# Side-chain swaps in an antibody Fv against a Nocardia africana glyoxalase-like domain

This site on the glyoxalase-like domain from Nocardia africana poses a mixed chemical problem. A binder must cover a helix face of small alanines and threonines while also accommodating charged arginines and exposed backbone that needs hydrogen-bond partners. All structures and binding effects described here come from computation, not from experiment.

Target: MQVLRTYARVYTSNLETTTAALTAATGVRVGMQFDMPNGLRLASIGQILIVAGDDTILAPYRATQATVIVDDLDQFHAALLTSGADIVREPQTVPTGRNLTARLTPEVQIEYVEWDKAQWQRINAAAPSAD

Starting Fv: VH: QVQLQQPGAELVQPGTSVRLSCKASGYTFTLAYMHWVKQRPGQGLEWIGEIFPLVGRINYNEKFKTKATLTVDKSSSTAYMQLSSLTSEDSAVYYCTREYLLQVYLDYWGQGTLVTVSA VL: DIQMTQSPASLSASVGETVTITCRASGNIGIYLAWYQQKQGKSPQLLVYNADNLGDGVPSRFSGSESGTQYSLKINSLQPEDFGSYYCQHIGYRTSTFGSGTKLELK

Here is the predicted structure of the unmutated complex.
């Protein structure tokens, strides 16, 4: 049971200008990117995950503060249940693999992702990030 | 419609400098890196360097660090490369090419400027 | 810095043949490899980005693939307009590296 990476989530209405500001501040190029059918757009700068959309699209996501990539979602799910966390979104299949969302305390909500192994190896191995 | 306009040719004397221009249009200039690439006749592509116009951050190929100077003018959406102390080894086509910030590859290329250093 | 070893340096083939050009990265670069085509007297043009995605307007006879640190460009059923030079490229943290190029010539 291992955490492979943690992304801090930032929310914005403008992916391009936020990516530019973060690239300017860090010297780090964009890494992974996904565009969702509902208009949500995702991009990483190092370990920051930019979540972009208009206010209506963003509203259901704003409570989630981090995205944690894990090796085995079922083990994390079991540990979260044992600790008394609320499972806000049950384990489900998504294009990147499987995810769940848990509220660990009334103020802390985290998404857990078991990424498809082949995709993760391709995206994670050499992101053009600061070395 | 993205375009990168470069002058077609520059004829220059050895020991002098030349400043090559690359006028960008059809996109927000500060949302992309501008790269410069050298190609000698019959040779491959050599990366010279990149500049991020928003803040003027530059990375050079170490081979070109004392030969090339990259600048931008954000108000005219124009990138510049100055080549100094010209020799016959500098005779080449020089391309500018864009890396859009959300894309880590070179999607649009200028037509290139042929620099000829007179013998 | 990442080095890109491209092979072969030149390749002769006939229209209708299938050819493969390779690049090997000196370290892990993930998906961050692109392929460019340059016809004689012209600017390079993007063919493949992110290792295996076709650029806009690129015919489906082109494909990119990866295995570990080896990247391949495959051209199925060569057409007359496919002859020219091919370059792989990686954009890294502070440097970008082109492969040495492959000249594809009509046999």
């Amino acid at each position: 049971m291992q955490v492979l990476r943690t992304y801090a989530r930032v929310y914005t209405s403008n992916l391009e200008t936020t990516t530019a500001a973060l690239t300017a501040a860090t010297g780090v190029r964009v890494g992974m990117q996904f565009d969702m059918p509902n208009g949500l757009r995702l991009a990483s700068i190092g370990q920051i995950l930019i979540v972009a959309g208009d206010d209506t699209i963003l509203a259901p996501y704003r409570a989630t503060q981090a995205t944690v990539i894990v090796d085995d979602l079922d083990q994390f799910h079991a540990a979260l249940l044992t600790s008394g966390a609320d499972i806000v979104r049950e384990p489900q299949t998504v294009p990147t693999g499987r995810n769940l969302t848990a509220r660990l305390t009334p103020e802390v909500q985290i998404e857990y992702v078991e990424w498809d192994k082949a995709q993760w190896q391709r995206i994670n191995a050499a992101a053009p990030s600061a070395d | 419609q993205v375009q990168l306009q470069q002058p077609g040719a520059e004829l220059v004397q050895p020991g002098t400098s030349v400043r090559l221009s690359c006028k960008a249009s059809g996109y927000t200039f500060t949302l992309a890196y501008m790269h410069w690439v050298k190609q000698r006749p019959g040779q491959g592509l050599e990366w010279i360097g990149e500049i991020f116009p928003l803040v003027g951050r530059i990375n050079y190929n170490e081979k070109f660090k004392t030969k090339a100077t990259l600048t931008v003018d954000k108000s005219s959406s124009t990138a510049y490369m100055q080549l100094s102390s010209l020799t016959s080894e500098d005779s080449a086509v020089y391309y500018c090419t864009r890396e859009y910030l959300l894309q880590v590859y070179l999607d649009y290329w200028g037509q290139g400027t042929l620099v000829t250093v007179s013998a | 810095d990442i080095q890109m070893t491209q092979s072969p340096a030149s390749l002769s083939a006939s229209v209708g043949e299938t050819v493969t050009i390779t690049c090997r990265a000196s370290g892990n670069i993930g998906i961050y490899l692109a392929w460019y085509q340059q016809k004689q007297g012209k600017s390079p043009q993007l063919l493949v980005y992110n290792a295996d995605n076709l650029g806009d307007g690129v015919p489906s006879r082109f494909s990119g693939s990866e295995s570990g640190t080896q990247y391949s460009l495959k051209i199925n059923s060569l057409q007359p307009e496919d002859f020219g030079s091919y370059y792989c490229q990686h954009i890294g943290y502070r440097t970008s590296t082109f492969g040495s190029g492959t000249k594809l010539e009509l046999k």

Numbering is sequential along each chain. Binder residues are marked heavy or light, and all others belong to the target. Each step modifies the parent, the best design so far.

Initially, heavy Phe52 and Leu101 cover the helix around Ala20 and Thr23. Heavy Glu50 and Glu99 form salt bridges with Arg29, as light Asp52 and Glu66 do with Arg122.

## Step 1: heavy F52Y + heavy L101A + light I91L

The calculation strongly disfavors these swaps. The variant cannot be placed reliably, so its contacts are unknown. Alanine would shorten the side chain covering Thr19, Ala20 and Thr23, and tyrosine would add a hydroxyl against the same helix. Either could hurt, as could reshaping light Ile91 beside Arg29.

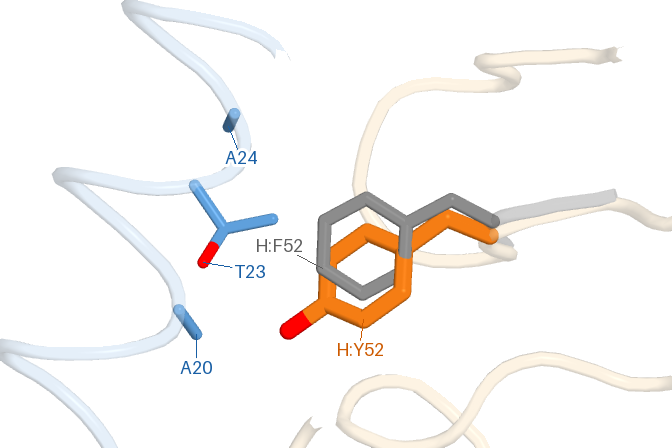
Heavy F52Y is laid onto the parent's pose near Ala20, Thr23 and Ala24, with the old side chain gray, the new one orange and target residues blue. Throughout, dashed lines are the polar contacts of just the one model drawn; the discussion ignores those that don't recur across predictions.

## Step 2: heavy F52V + heavy R57E + heavy L101D

This variant ranks far worse and has no dependable pose. In the parent, heavy Phe52 and Leu101 supply nonpolar cover, while heavy Arg57 hydrogen-bonds to the backbone of Thr23 and Ala24. Valine offers less surface, aspartate risks burying a charge, and glutamate cannot donate those bonds, so all three are plausible liabilities.

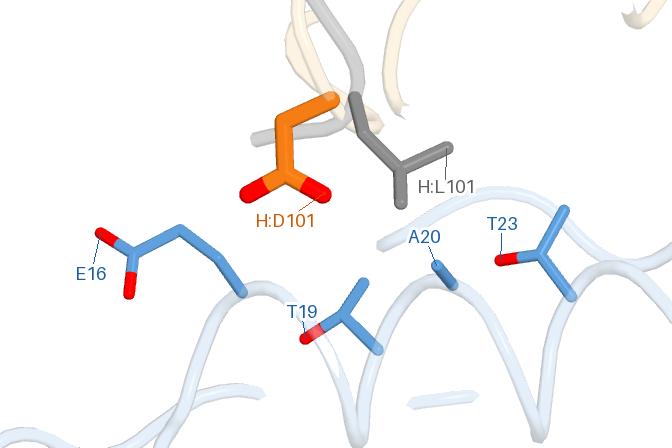
Heavy L101D is overlaid on the parent's pose beside Glu16, Thr19, Ala20 and Thr23.

## Step 3: light N28H + light I91D

The pair comes out behind in the prediction. Light His28 in CDR-L1 rests against Ala125, and light Asp91 in CDR-L3 replaces packing on Arg29 with a salt bridge. Heavy Glu99 stops packing on that arginine, which may have little use for another acidic partner.

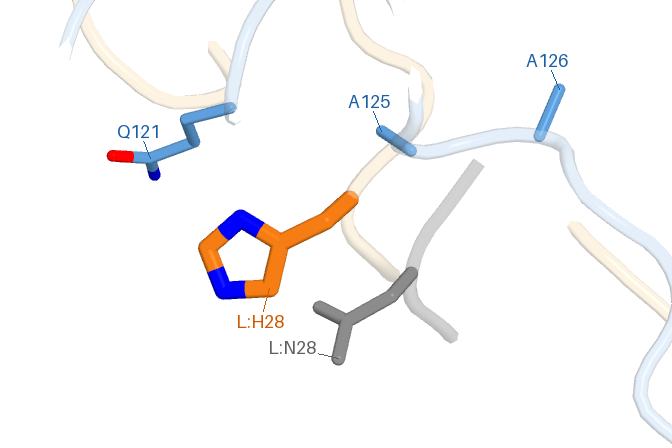
Light N28H is shown with Gln121, Ala125 and Ala126.

## Step 4: heavy L31I + light N28I + light D52Y

Together these are predicted to be harmful. Heavy residue 31 in CDR-H1 shifts from Glu16 to Ala20, and light Ile28 meets Ala125. Light Tyr52 in CDR-L2 packs on and hydrogen-bonds to Arg122, but the salt bridge is gone, a possible source of the penalty.

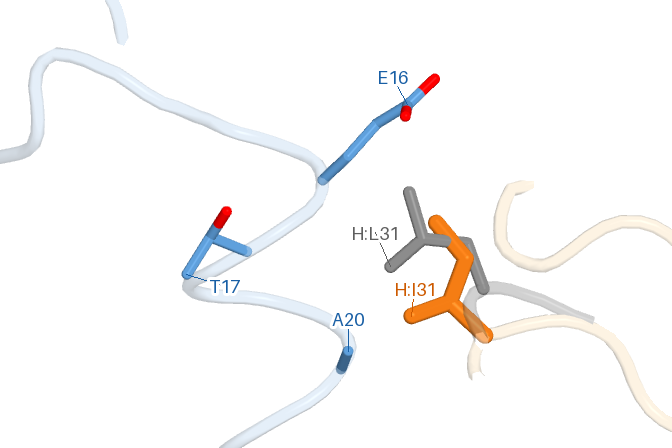
Heavy L31I appears beside Glu16, Thr17 and Ala20.

## Step 5: heavy Y33K + heavy F52A + light D52Q

The combination ranks far worse, with no trustworthy placement. Judging from the parent, it strips a ring from the helix, puts a positive charge where heavy Tyr33 meets Arg29, and neutralizes a partner of Arg122. Their separate costs are unknown.

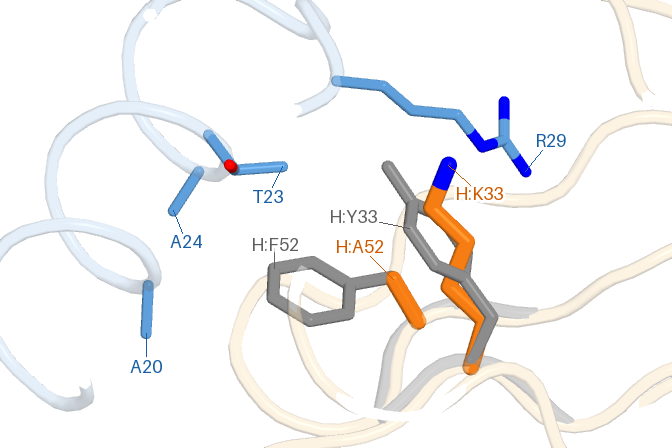
Heavy F52A + heavy Y33K are laid onto the parent's pose with Ala20, Thr23, Ala24 and Arg29.

## Step 6: heavy E50Y + light N28I + light G30R

These swaps are disfavored by the calculation. Heavy Tyr50 only grazes Arg29, forfeiting a salt bridge, and light Ile28 makes little contact. Light Arg30 reaches Ala125 and the Gln121 backbone, but the backbone bond between light Ile31 and Arg122 disappears. The losses apparently outweigh the gains.

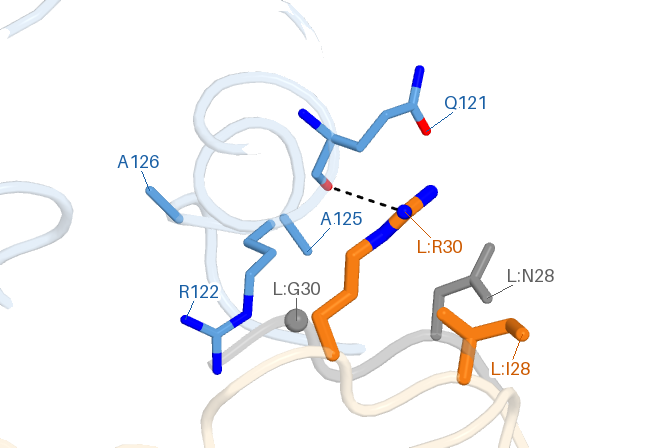
Light G30R + light N28I are drawn with Gln121, Arg122, Ala125 and Ala126.

## Step 7: heavy T30I + heavy V55G + light D52T

The prediction puts this set behind the parent. None of the new residues keeps a consistent hold on the target. Heavy Thr30 is marginal anyway, so the likelier costs are losing heavy Val55 against Ala24 and the light Asp52 salt bridge to Arg122.

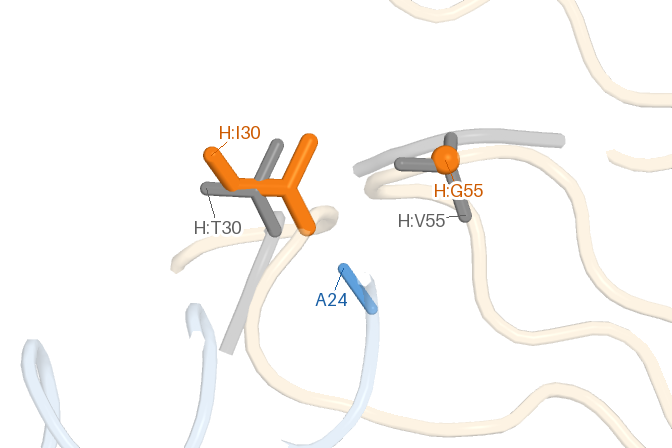
Heavy V55G + heavy T30I are shown with Ala24.

## Step 8: heavy L31F + heavy E99M + light Y93N

This set is predicted to be beneficial and becomes the parent. Heavy Phe31 spans Glu16, Thr17 and Ala20, where leucine packs only on Glu16. Heavy Met99 in CDR-H3 still lies against Arg29, without the salt bridge. Light Asn93 retains the backbone bond to Arg29 and adds a bond to the Ser129 backbone.

Broader helix coverage and the new polar contact may offset the losses, which include packing by heavy Tyr33 and light Ile91 on Arg29. No single swap can be credited.

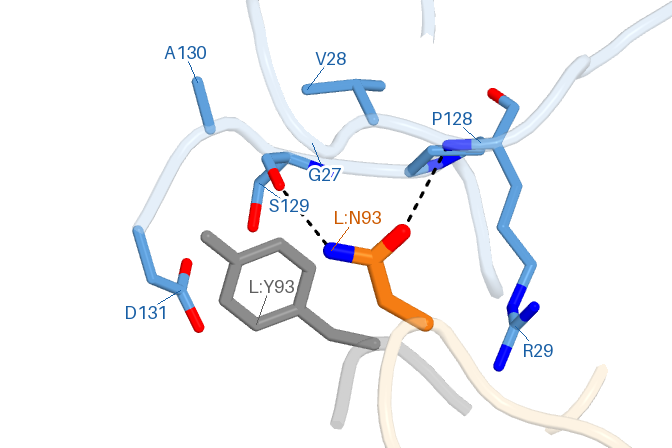
Light Y93N is drawn with nearby residues including Arg29, Ser129 and Asp131.

## Step 9: heavy L101I + heavy V104N + light I91T

The variant ranks better, and all three swaps carry forward. Heavy Ile101 stays on Thr19 and Ala20 while trading Thr23 for Glu16. Heavy Asn104 turns a glancing contact with Val30 into a hydrogen bond to its backbone. Light Thr91 bonds to Arg29 through its own backbone. The set plausibly works by keeping nonpolar cover on the helix while satisfying polar groups in the adjacent loop.

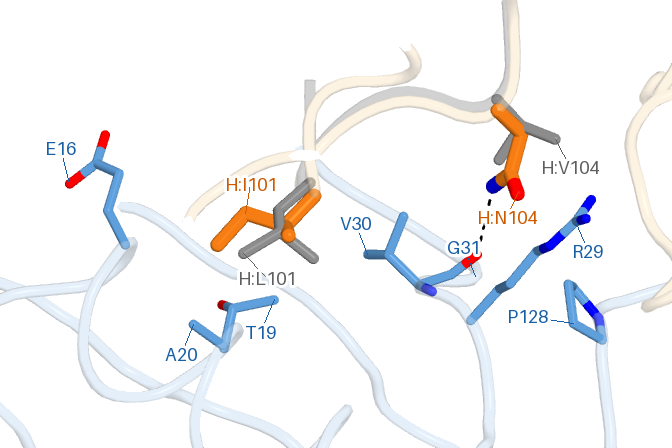
Heavy L101I + heavy V104N appear with residues including Glu16, Thr19, Ala20 and Val30.

## Step 10: light N28Y + light Y32R

The calculation favors this pair, making it the parent. Light Tyr28 packs on Gln121 and Ala126 and bonds to the Gln121 backbone, whereas asparagine only brushes Ala126. Light Arg32 gives up some of tyrosine's packing but keeps the bond to the Ile123 backbone and adds one to that of Gly31. Arginine's length and multiple donors seem suited to bridging these segments.

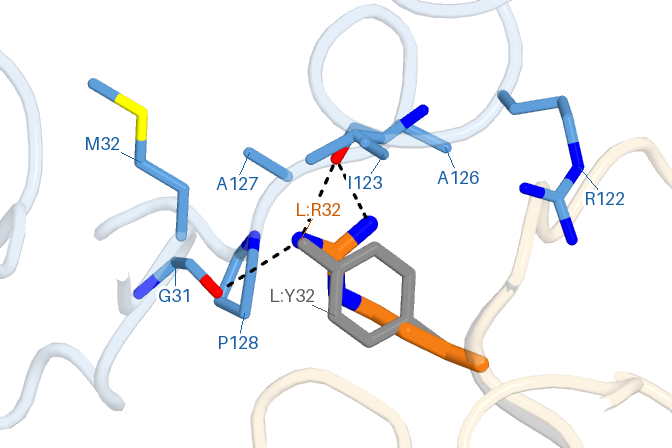
Light Y32R is shown among residues including Gly31, Ile123, Ala127 and Pro128.

## Step 11: light G30S + light I31F + light R32L

These changes are predicted to be deleterious. Light Ser30 gains a bond to the Arg122 backbone, but light Phe31 loses its own. Light Leu32 rests on Ala126, with no side-chain donors for Gly31 or Ile123, and light Tyr28 loses its hold. Added hydrophobicity seems a poor substitute for this hydrogen-bond network.

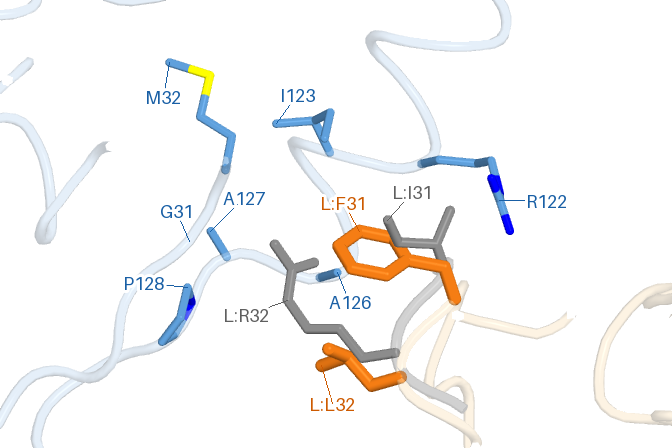
Light R32L + light I31F are drawn with residues including Gly31, Arg122, Ile123 and Ala126.

## Step 12: light I29Y + light G30Q

This pair ranks worse. Both positions start with marginal contacts, and enlargement adds little: light Tyr29 skims the target and light Gln30 finds no lasting partner. Bonds from light Tyr28 to Gln121 and light Ile31 to Arg122 vanish, suggesting that the bulk displaces CDR-L1.

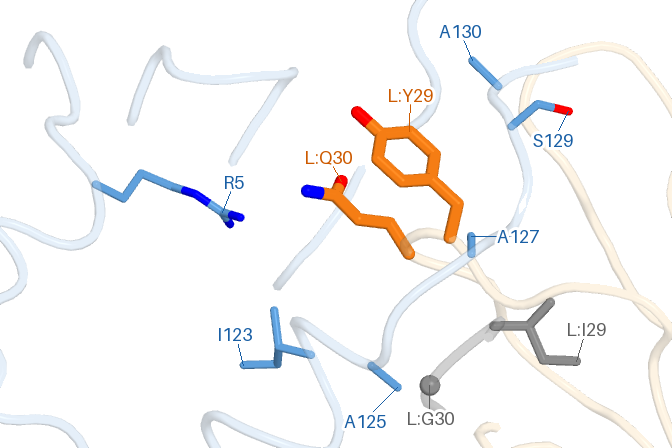
Light I29Y + light G30Q appear near Ile123, Ala125, Ala127 and Ser129, with the parent laid onto the new pose.

## Step 13: heavy Y33N + heavy E50D

The variant comes out behind in the prediction. Heavy Asn33 hydrogen-bonds to Arg29, which the parent's tyrosine hardly reaches, and CDR-H3 gains bonds to it too. However, the shorter heavy Asp50 loses the salt bridge, and light Arg32 loses its bonds to Gly31 and Ile123. Reach appears to matter as well as charge.

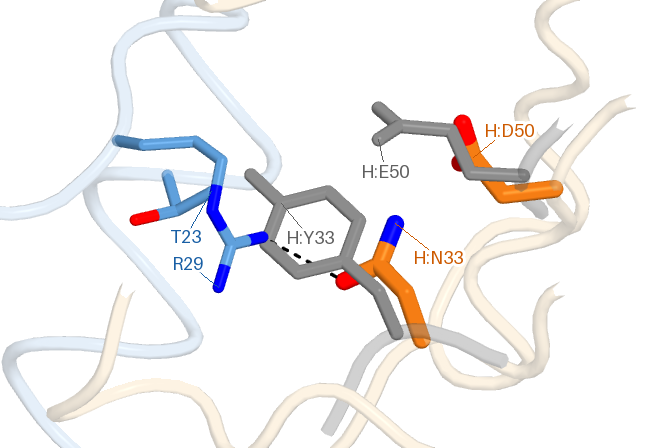
Heavy Y33N + heavy E50D are shown with Thr23 and Arg29.

## Step 14: heavy F52V + light I31R + light D52E

The swaps are predicted to be very harmful. Heavy Val52 keeps Ala24 but leaves Ala20 and Thr23. Light Arg31 loses the backbone bond to Arg122 and brings a like charge close to it. Light Glu52 preserves its salt bridge, so reduced helix cover and repulsion are the likelier causes.

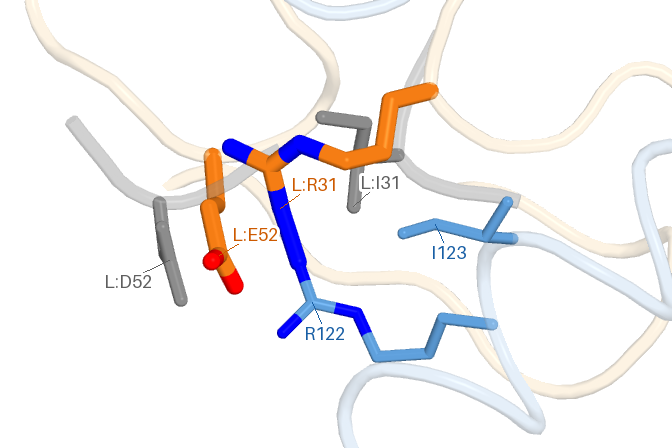
Light I31R + light D52E are drawn beside Arg122 and Ile123.

## The accumulated swaps

The best design comes from step 10 and ranks far better than the start, with a confidently predicted interface. It carries heavy L31F + E99M + L101I + V104N and light N28Y + Y32R + I91T + Y93N.

Final Fv: VH: QVQLQQPGAELVQPGTSVRLSCKASGYTFTFAYMHWVKQRPGQGLEWIGEIFPLVGRINYNEKFKTKATLTVDKSSSTAYMQLSSLTSEDSAVYYCTRMYILQNYLDYWGQGTLVTVSA VL: DIQMTQSPASLSASVGETVTITCRASGYIGIRLAWYQQKQGKSPQLLVYNADNLGDGVPSRFSGSESGTQYSLKINSLQPEDFGSYYCQHTGNRTSTFGSGTKLELK

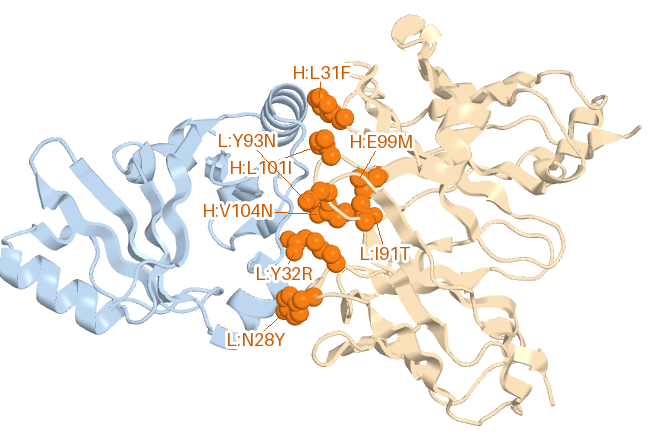
The whole final complex shows the target in pale blue, the binder in pale orange and the changed side chains as orange spheres.

## What this target wants

Because swaps always come in groups, preferences at single positions are inferences. On the helix from Glu16 to Ala24, the predictions favor broad nonpolar cover: phenylalanines at heavy 31 and 52, and aliphatic side chains at heavy 54, 55, 101 and 102, with heavy Arg57 bonding to the backbone.

For the arginines, they favor acids that reach: heavy Glu50 for Arg29, and light Asp52 and Glu66 for Arg122. Neutral residues suffice at heavy 99 and light 91. Exposed target backbone is best matched by donors such as heavy Asn104 and light Tyr28, Arg32 and Asn93, alongside the backbone bond of light Ile31.

The predictions disfavor combinations that replace heavy Phe52, put alanine or aspartate at heavy 101, break the salt bridges of heavy Glu50 or light Asp52, enlarge light 29 to 31, or place positive charge beside either arginine.